A lone tryptophan sits in a helix of our target, a PadR-family transcription regulator N-terminal domain protein from the Terrabacteria group. It belongs to a mostly helical site where hydrophobic side chains lie alongside acidic and polar ones, and this is the surface that a series of nanobody variants has to fit. All the structures and outcomes here are computational predictions, with no experiment behind them.

The target sequence: MDSQLKRGLVEYCVLANLAEGDSYGYEIVKSISKLMPITESTLYPILKRLEQQQKVKTYSKEHNGRLRKYYRITGEGRNSIADFLVSWGEVEKIHQYIKGSVENG

The starting nanobody: EVQLVESGGGVVQPGGSLRLSCAASGFTSSTSASYWYRQAAGIERELIARIYVLGSTFYVDSVKGRFTISRDNSENTMYLQMNSLRAEDTGLYYCAKQSLLQRLLGLPPIWGQGTLVTVSS

Here is the predicted structure of the unmutated complex.
């Protein structure tokens, strides 16, 4: 998968993961890696961009005697997921056009 | 191709109102999100409002309750109603449109050229 496309899709996977509950970097990597392999070095720039876009918020919480950075989805983040799902229909139309051109002669 | 043209900027006193328009010429996808950004001198262009495909809106805290983004059903025009204007609202205001495919492929939004808003006492 093209690396730019992968990063774009991972961004929405992160939001979807956080829509199920607050989480932290290692846990997010673990969850999304079940769908497609990612690393923390790939994830943290995405999380920073999402925070800058106000799609997630951060807070610190003690975990095993040290502070850990947690992420929480915002209303803007939830709107972004909804926008993705509606907008994906345009991508599906393109896919069906291409599929039809190859299969129908 | 799509071109965006902003209008409605001008000079107003603090507490005043302005209504900005963004007219799109050419075809635009019904699933493109629409945005208003502003840029003050020496500062990066900042998002201030968004209207999603399904009509829900987002505003940054600095404009929430004072600005309203909307669309005209006769299409290809969106608006930003700006009330209770403050000196810090001075800047160039841009509209923008970006489809999901543009976002996924790392393509920039389509931008207008900007309209100047000056709030001075």
């Amino acid at each position: 998968m093209d690396s730019q496309l992968k990063r774009g899709l991972v961004e929405y996977c992160v939001l979807a993961n956080l829509a199920e509950g607050d989480s932290y970097g290692y846990e997010i990597v673990k969850s999304i890696s079940k769908l497609m392999p990612i690393t923390e070095s790939t994830l943290y720039p995405i999380l920073k961009r999402l925070e800058q876009q106000q799609k997630v918020k951060t807070y610190s919480k003690e975990h095993n005697g040290r502070l850990r950075k947690y992420y929480r989805i915002t209303g803007e983040g939830r709107n972004s997921i909804a926008d993705f799902l509606v907008s994906w229909g345009e991508v599906e139309k393109i896919h069906q056009y291409i599929k039809g051109s190859v299969e129908n002669g | 191709e799509v071109q965006l043209v902003e209008s409605g900027g001008g000079v107003v006193q603090p507490g005043g109102s302005l209504r900005l328009s963004c007219a799109a010429s050419g075809f635009t996808s019904s699933t493109s999100a629409s945005y208003w950004y502003r840029q003050a001198a020496g500062i990066e262009r900042e998002l201030i409002a968004r209207i999603y495909v399904l009509g829900s809106t987002f505003y940054v805290d600095s404009v929430k309750g004072r600005f309203t983004i909307s669309r005209d059903n006769s299409e290809n025009t969106m608006y930003l109603q700006m009330n209770s204007l403050r000196a810090e609202d001075t800047g160039l205001y841009y509209c923008a449109k970006q489809s999901l495919l543009q976002r996924l492929l790392g393509l920039p939004p389509i931008w207008g050229q900007g309209t100047l808003v000056t709030v001075s006492s």

Residues are numbered sequentially along each chain, not by an antibody scheme. At the start, the nanobody's CDR3 loop sets L100 against that tryptophan, target W88, with L101 and L104 on hydrophobic surface nearby. CDR2 meets a more polar stretch that includes target E76 and D83, while CDR1 hydrogen bonds to target S87 and E90. Each round makes one swap in the nanobody and compares it with the baseline, the best design so far.

Round 1 tries L54T in CDR2, and the predicted effect is positive. Leucine rests on target V86 alone, whereas the shorter threonine sits against both A82 and V86. Binder S56 also reaches target N79, although binder T31 loses its hold on target S87. A smaller side chain may let CDR2 settle more closely along the helix. L54T joins the baseline.

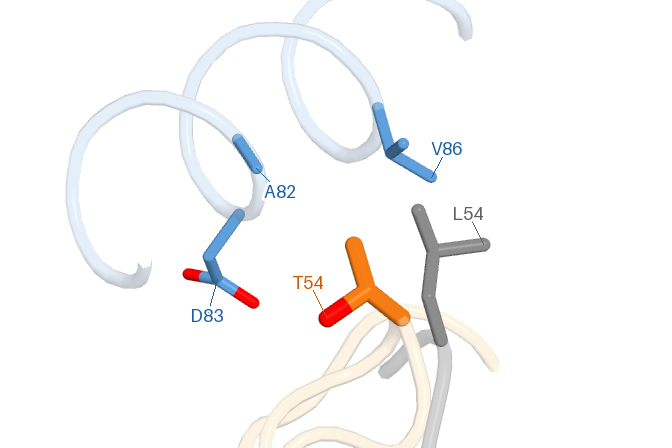
L54T beside target A82, D83 and V86, with the old side chain in gray, the new one in orange and target residues in blue. Dashes in these pictures mark polar contacts in a single prediction; the discussion ignores those that don't recur across predictions.

In round 2, the CDR3 swap L101G underperforms in silico. Leucine leans on target V91, and glycine makes no lasting contact. New contacts from binder T31 to target S87 and from binder L105 to target L5 do not compensate. The likely cost is the loss of a hydrophobic side chain at the edge of the nonpolar patch.

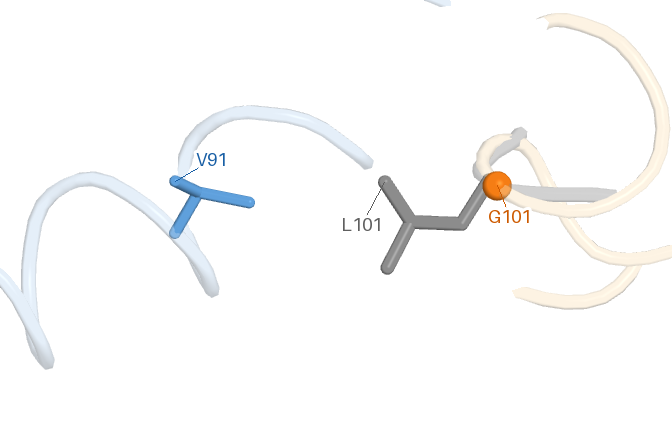
L101G, shown with target V91.

F58I, in CDR2, is expected to reduce affinity sharply in round 3. The phenylalanine ring spans target Q54, in a loop, and E76, in a helix, while isoleucine reaches only E76. Neighboring CDR2 residues also lose contacts with target N79, S80 and V86. A compact, branched side chain seems a poor substitute for the ring's broad face.

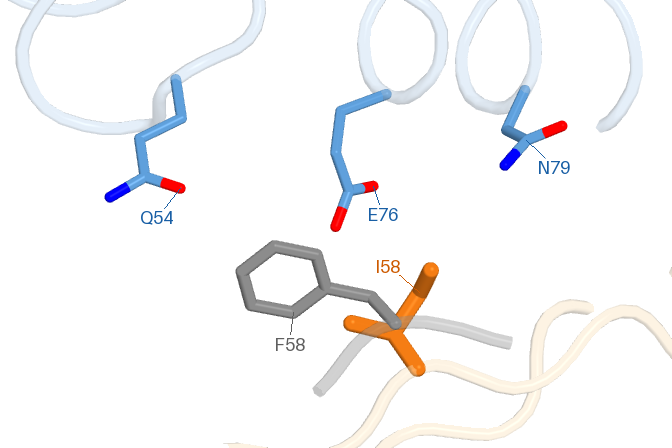
F58I near target Q54, E76 and N79.

Round 4 tests F58R, and predicted affinity decreases, though by less than with isoleucine. Arginine reaches both of the ring's partners, with a hydrogen bond to target Q54 and a salt bridge to target E76, which may soften the loss. Yet the same neighboring CDR2 contacts disappear, suggesting that these polar bonds cannot fully replace the fit of the ring.

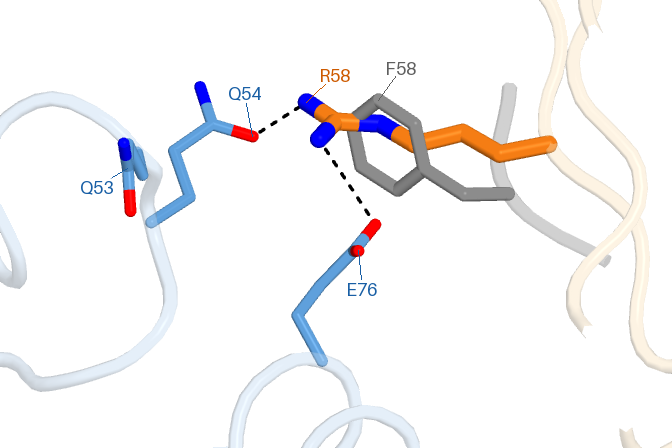
F58R with target Q53, Q54 and E76.

Round 5 brings G106D in CDR3, which leaves predicted affinity essentially unchanged. Glycine only grazes target Q4, while aspartate forms a salt bridge with target R49. Elsewhere, binder T31 and L105 gain contacts and L101 slips off target V91. A salt bridge at the rim may earn little because water already satisfies both charges. The baseline keeps its glycine.

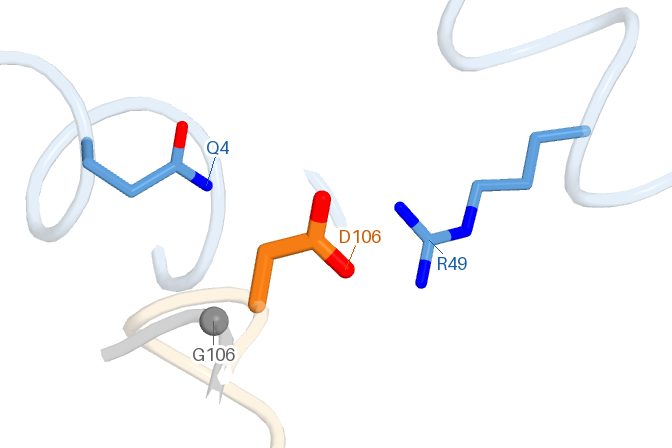
G106D alongside target Q4 and R49.

With L104F in round 6, the predicted effect is strongly negative. This CDR3 leucine nestles among target L5, G8, L9 and Y12, where the glycine's lack of a side chain presumably leaves a small hollow in the helix. With phenylalanine, the nanobody can no longer be placed reliably on the target. Both residues are hydrophobic, so size and shape are the likely trouble.

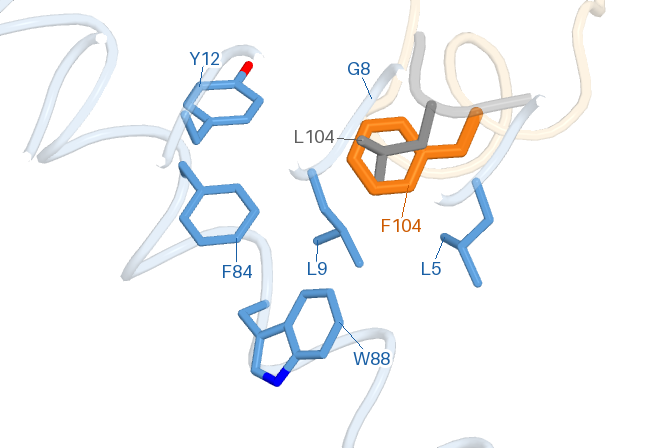
L104F among target L5, G8, L9, Y12, F84 and W88.

Round 7 stays in CDR3 with L100Q, which is expected to hurt badly. Leucine lies against target Y12, F84, S87 and W88, a largely aromatic surface, and the glutamine variant yields no trustworthy model of the complex. Glutamine is similar in size, but its amide would probably give up hydrogen bonds to water and find few replacements among those rings.

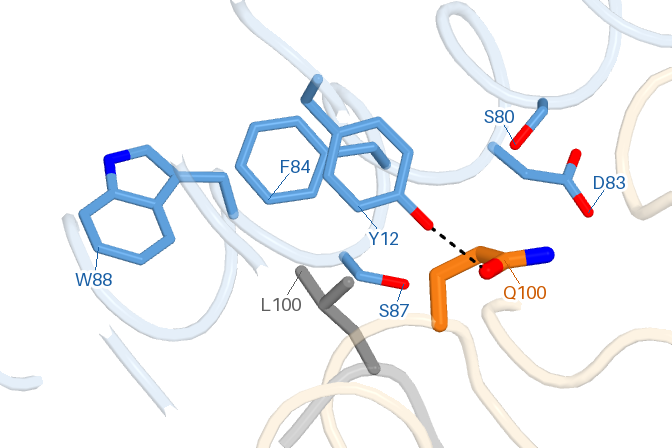
L100Q surrounded by target Y12, S80, D83, F84, S87 and W88.

The round 8 swap, Y52R in CDR2, underperforms by a wide margin in silico. Tyrosine lies along target N79, S80 and D83. With arginine, no convincing bound arrangement emerges, so there are no new contacts to inspect. A positive charge looks attractive beside an aspartate, but this part of the helix appears to favor a flat ring to rest against.

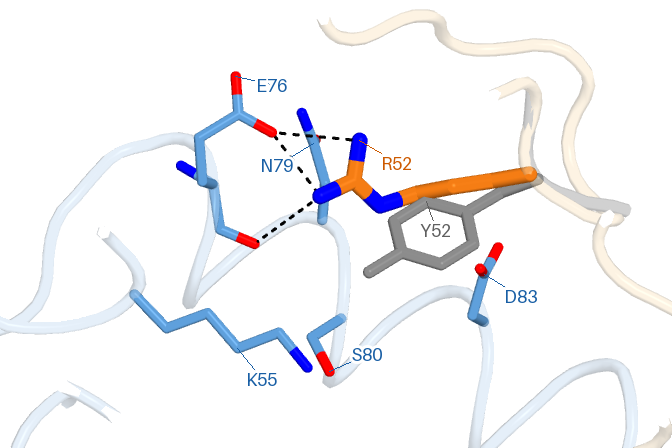
Y52R with target K55, E76, N79, S80 and D83.

Round 9 moves to CDR1 with T31N, and the predicted effect is neutral. Threonine hydrogen bonds to target E90, and asparagine keeps that bond while adding some packing against the same residue. Either small polar side chain seems able to do the job, so the baseline retains T31.

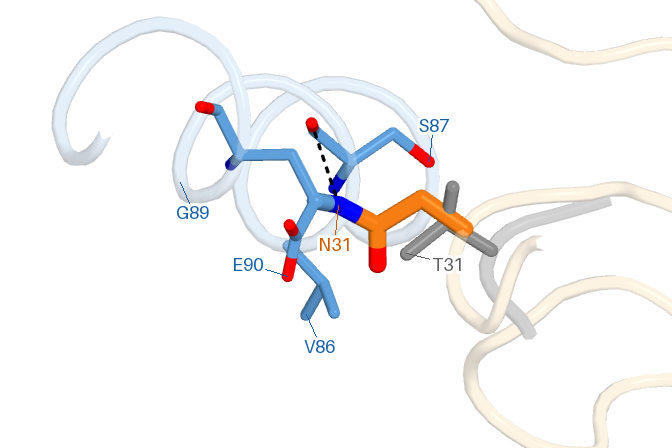
T31N near target V86, S87, G89 and E90.

L101D, in round 10, is expected to reduce affinity. The CDR3 leucine's contact with target V91 disappears, and aspartate finds no stable partner. Binder T31 and L105 pick up the same contacts as in the glycine variant, again without making up the difference. A charged group is probably no replacement for nonpolar surface beside a valine.

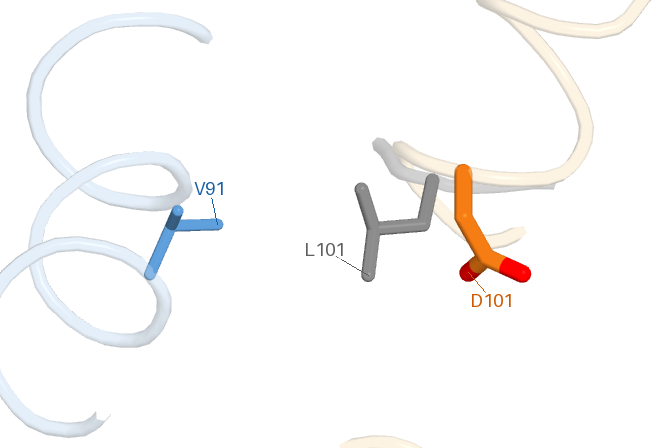
L101D, shown with target V91.

Round 11 tries L104W in CDR3, and predicted affinity decreases steeply. Leucine's fit among target L5, G8, L9 and Y12 gives way to a complex that cannot be modelled with confidence. Taken with the phenylalanine result, this suggests a recess with room for leucine but too little for an aromatic ring.

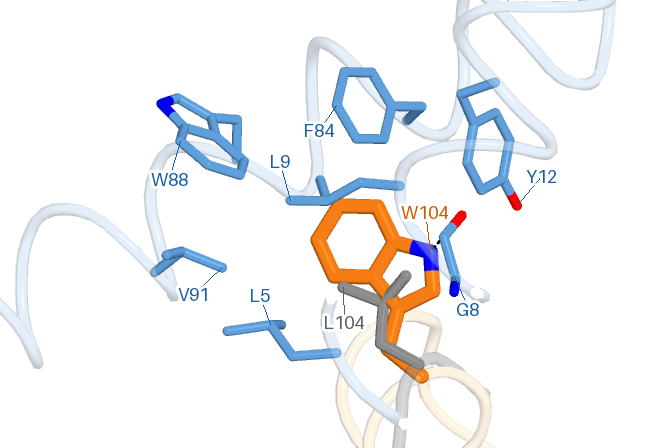
L104W amid target L5, G8, L9, Y12, F84, W88 and V91.

Next door in CDR3, L105Q underperforms in silico in round 12. Leucine and glutamine both merely brush target Q4, so the direct contacts do not explain the result. Binder L101 loses target V91 while CDR1 gains contacts with target S87 and E90. Perhaps the leucine helps organize the loop's hydrophobic face.

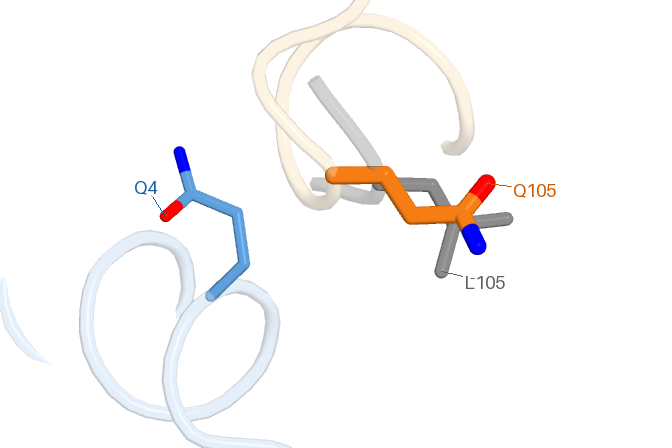
L105Q beside target Q4.

In round 13, G106R performs about level with the baseline in silico and is not kept. Where the CDR3 glycine hardly meets the target, arginine lies against Q4 and R49, but it also brings its positive charge near target R7 and R49. Binder L105 gains contacts as L101 loses one. Added packing and charge repulsion may roughly cancel, and neither charge offers a predicted advantage at this position.

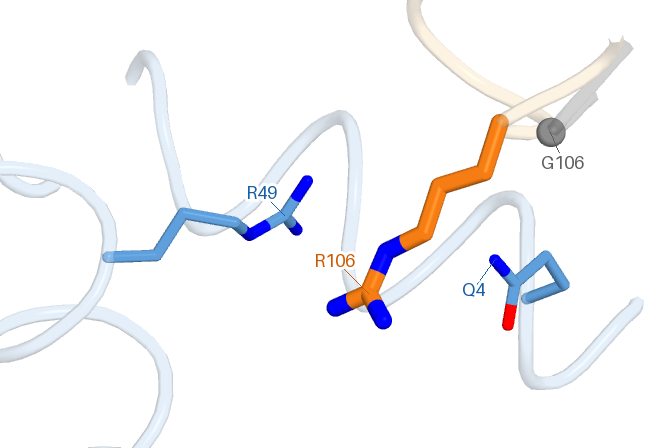
G106R alongside target Q4 and R49.

V53P, the CDR2 swap in round 14, has a negative predicted effect. Valine's backbone hydrogen bonds to target D83, whereas proline only skims D83 and S87. Proline has no backbone NH to donate, which plausibly explains the lost bond, and its ring may also distort the loop. Binder T54 loses target A82, and binder L101 loses target V91.

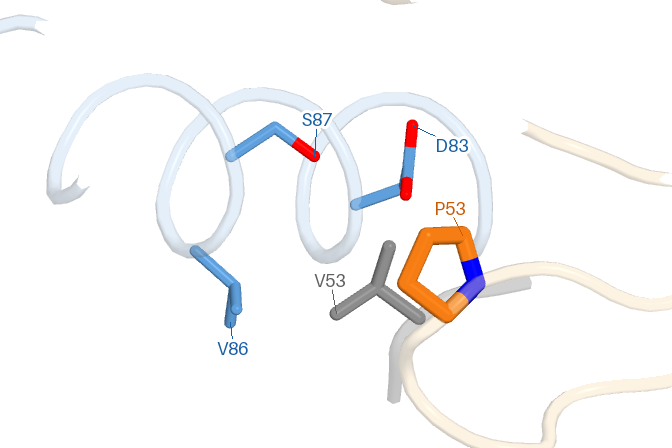
V53P near target D83, V86 and S87.

Round 15 tests S34M in CDR1, which is expected to enhance affinity. Neither serine nor methionine makes a consistent contact with the target, so the interface offers no explanation. Methionine might fill space within the nanobody and support its binding loops, but that is a guess. S34M is carried forward with L54T.

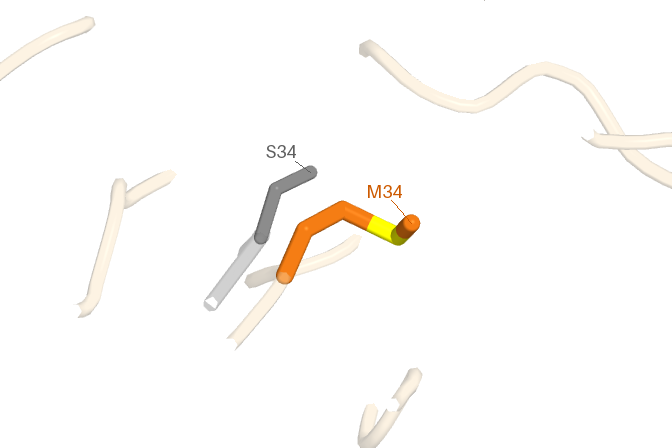
S34M, with no target residue close enough to be drawn.

In round 16, R50Y in CDR2 outperforms the baseline in silico. Arginine forms a salt bridge with target E76, while tyrosine hydrogen bonds to that glutamate and also packs against it. A polar bond backed by a ring's surface seems to suit this spot better than a flexible charge pair, and removing a positive charge near target K55 could contribute. R50Y enters the baseline.

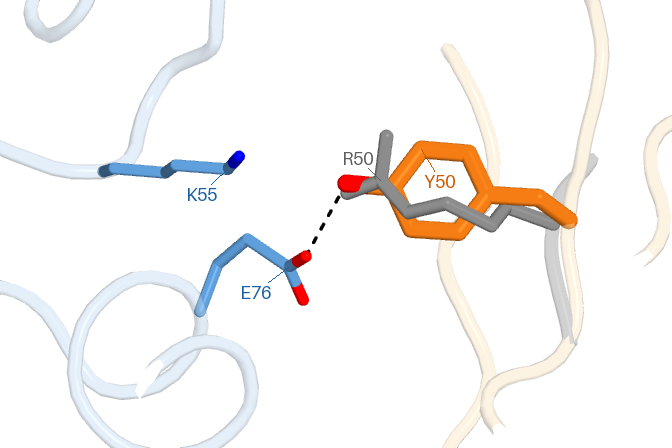
R50Y next to target K55 and E76.

Round 17 tries F58Q on this updated CDR2, and the predicted effect is severely negative. Glutamine still touches target E76 but gives up the ring's contact with target Q54. The newly added binder Y50 also stops packing on E76, which hints that the two aromatic side chains support each other around the glutamate.

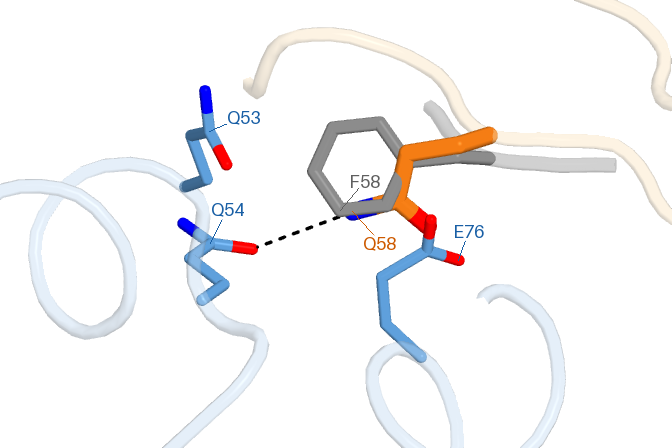
F58Q with target Q53, Q54 and E76.

F58L, in round 18, is expected to hurt a great deal. Like glutamine, leucine holds on to target E76, misses target Q54 and costs binder Y50 its packing. Hydrophobicity alone is apparently not enough here. Every replacement that loses Q54 fares far worse than phenylalanine, while arginine, which still reaches it, pays a smaller penalty.

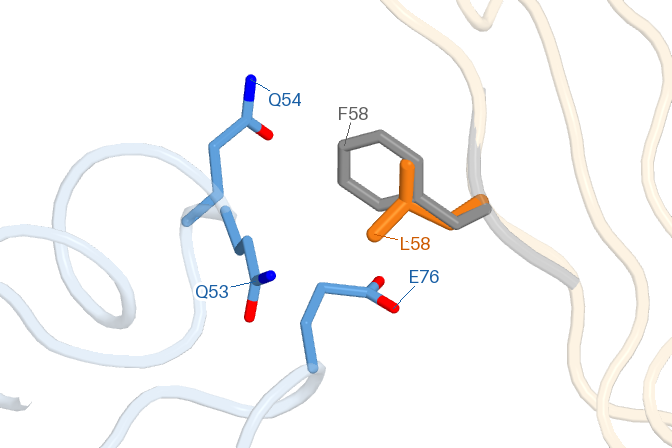
F58L beside target Q53, Q54 and E76.

Round 19 makes the CDR3 swap L101V, and predicted affinity holds roughly steady. Valine only just reaches target V91, where leucine rests against it. Since glycine and aspartate both underperform here, hydrophobic character may matter more than close contact with V91 itself. Leucine stays.

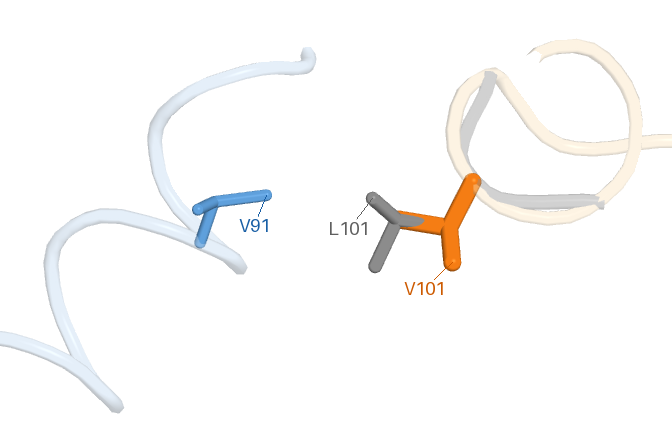
L101V, shown with target V91.

The best design overall is the baseline set in round 16, carrying S34M, R50Y and L54T. It far outperforms the starting nanobody in silico, although confidence in its modelled interface is only moderate.

Its sequence: EVQLVESGGGVVQPGGSLRLSCAASGFTSSTSAMYWYRQAAGIERELIAYIYVTGSTFYVDSVKGRFTISRDNSENTMYLQMNSLRAEDTGLYYCAKQSLLQRLLGLPPIWGQGTLVTVSS

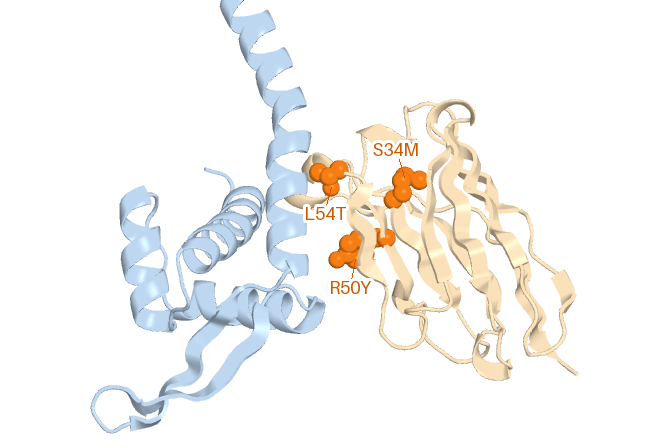
The whole final complex, with the target in pale blue, the binder in pale orange and the side chains changed by S34M, R50Y and L54T as orange spheres.

So what does this target want from a binder? On the hydrophobic side of the site, the predictions favor leucines in CDR3: L100 against target Y12, F84 and W88, and L104 among target L5, G8, L9 and Y12. A polar amide at 100 or an aromatic ring at 104 carries a large predicted cost. Binder position 101 does about equally well with leucine or valine but poorly with glycine or aspartate, and 105 does better with leucine than glutamine. Binder R103 forms a salt bridge with target D83, though no swap tests its worth.

On the polar side, the predictions favor aromatic rings in CDR2: Y50 on target E76, Y52 along target N79, S80 and D83, and F58 spanning target Q54 and E76. Arginine ranks below the ring at all three positions, despite the acidic residues nearby. The same loop does better with threonine than leucine at 54, and with a backbone at 53 that can hydrogen bond to target D83, so proline is best avoided there.

Away from the direct contacts, methionine is favored over serine at binder position 34, while the swaps tried at 31 and 106 make little difference. Overall, the predictions favor well-fitted leucines and aromatic rings over added charge.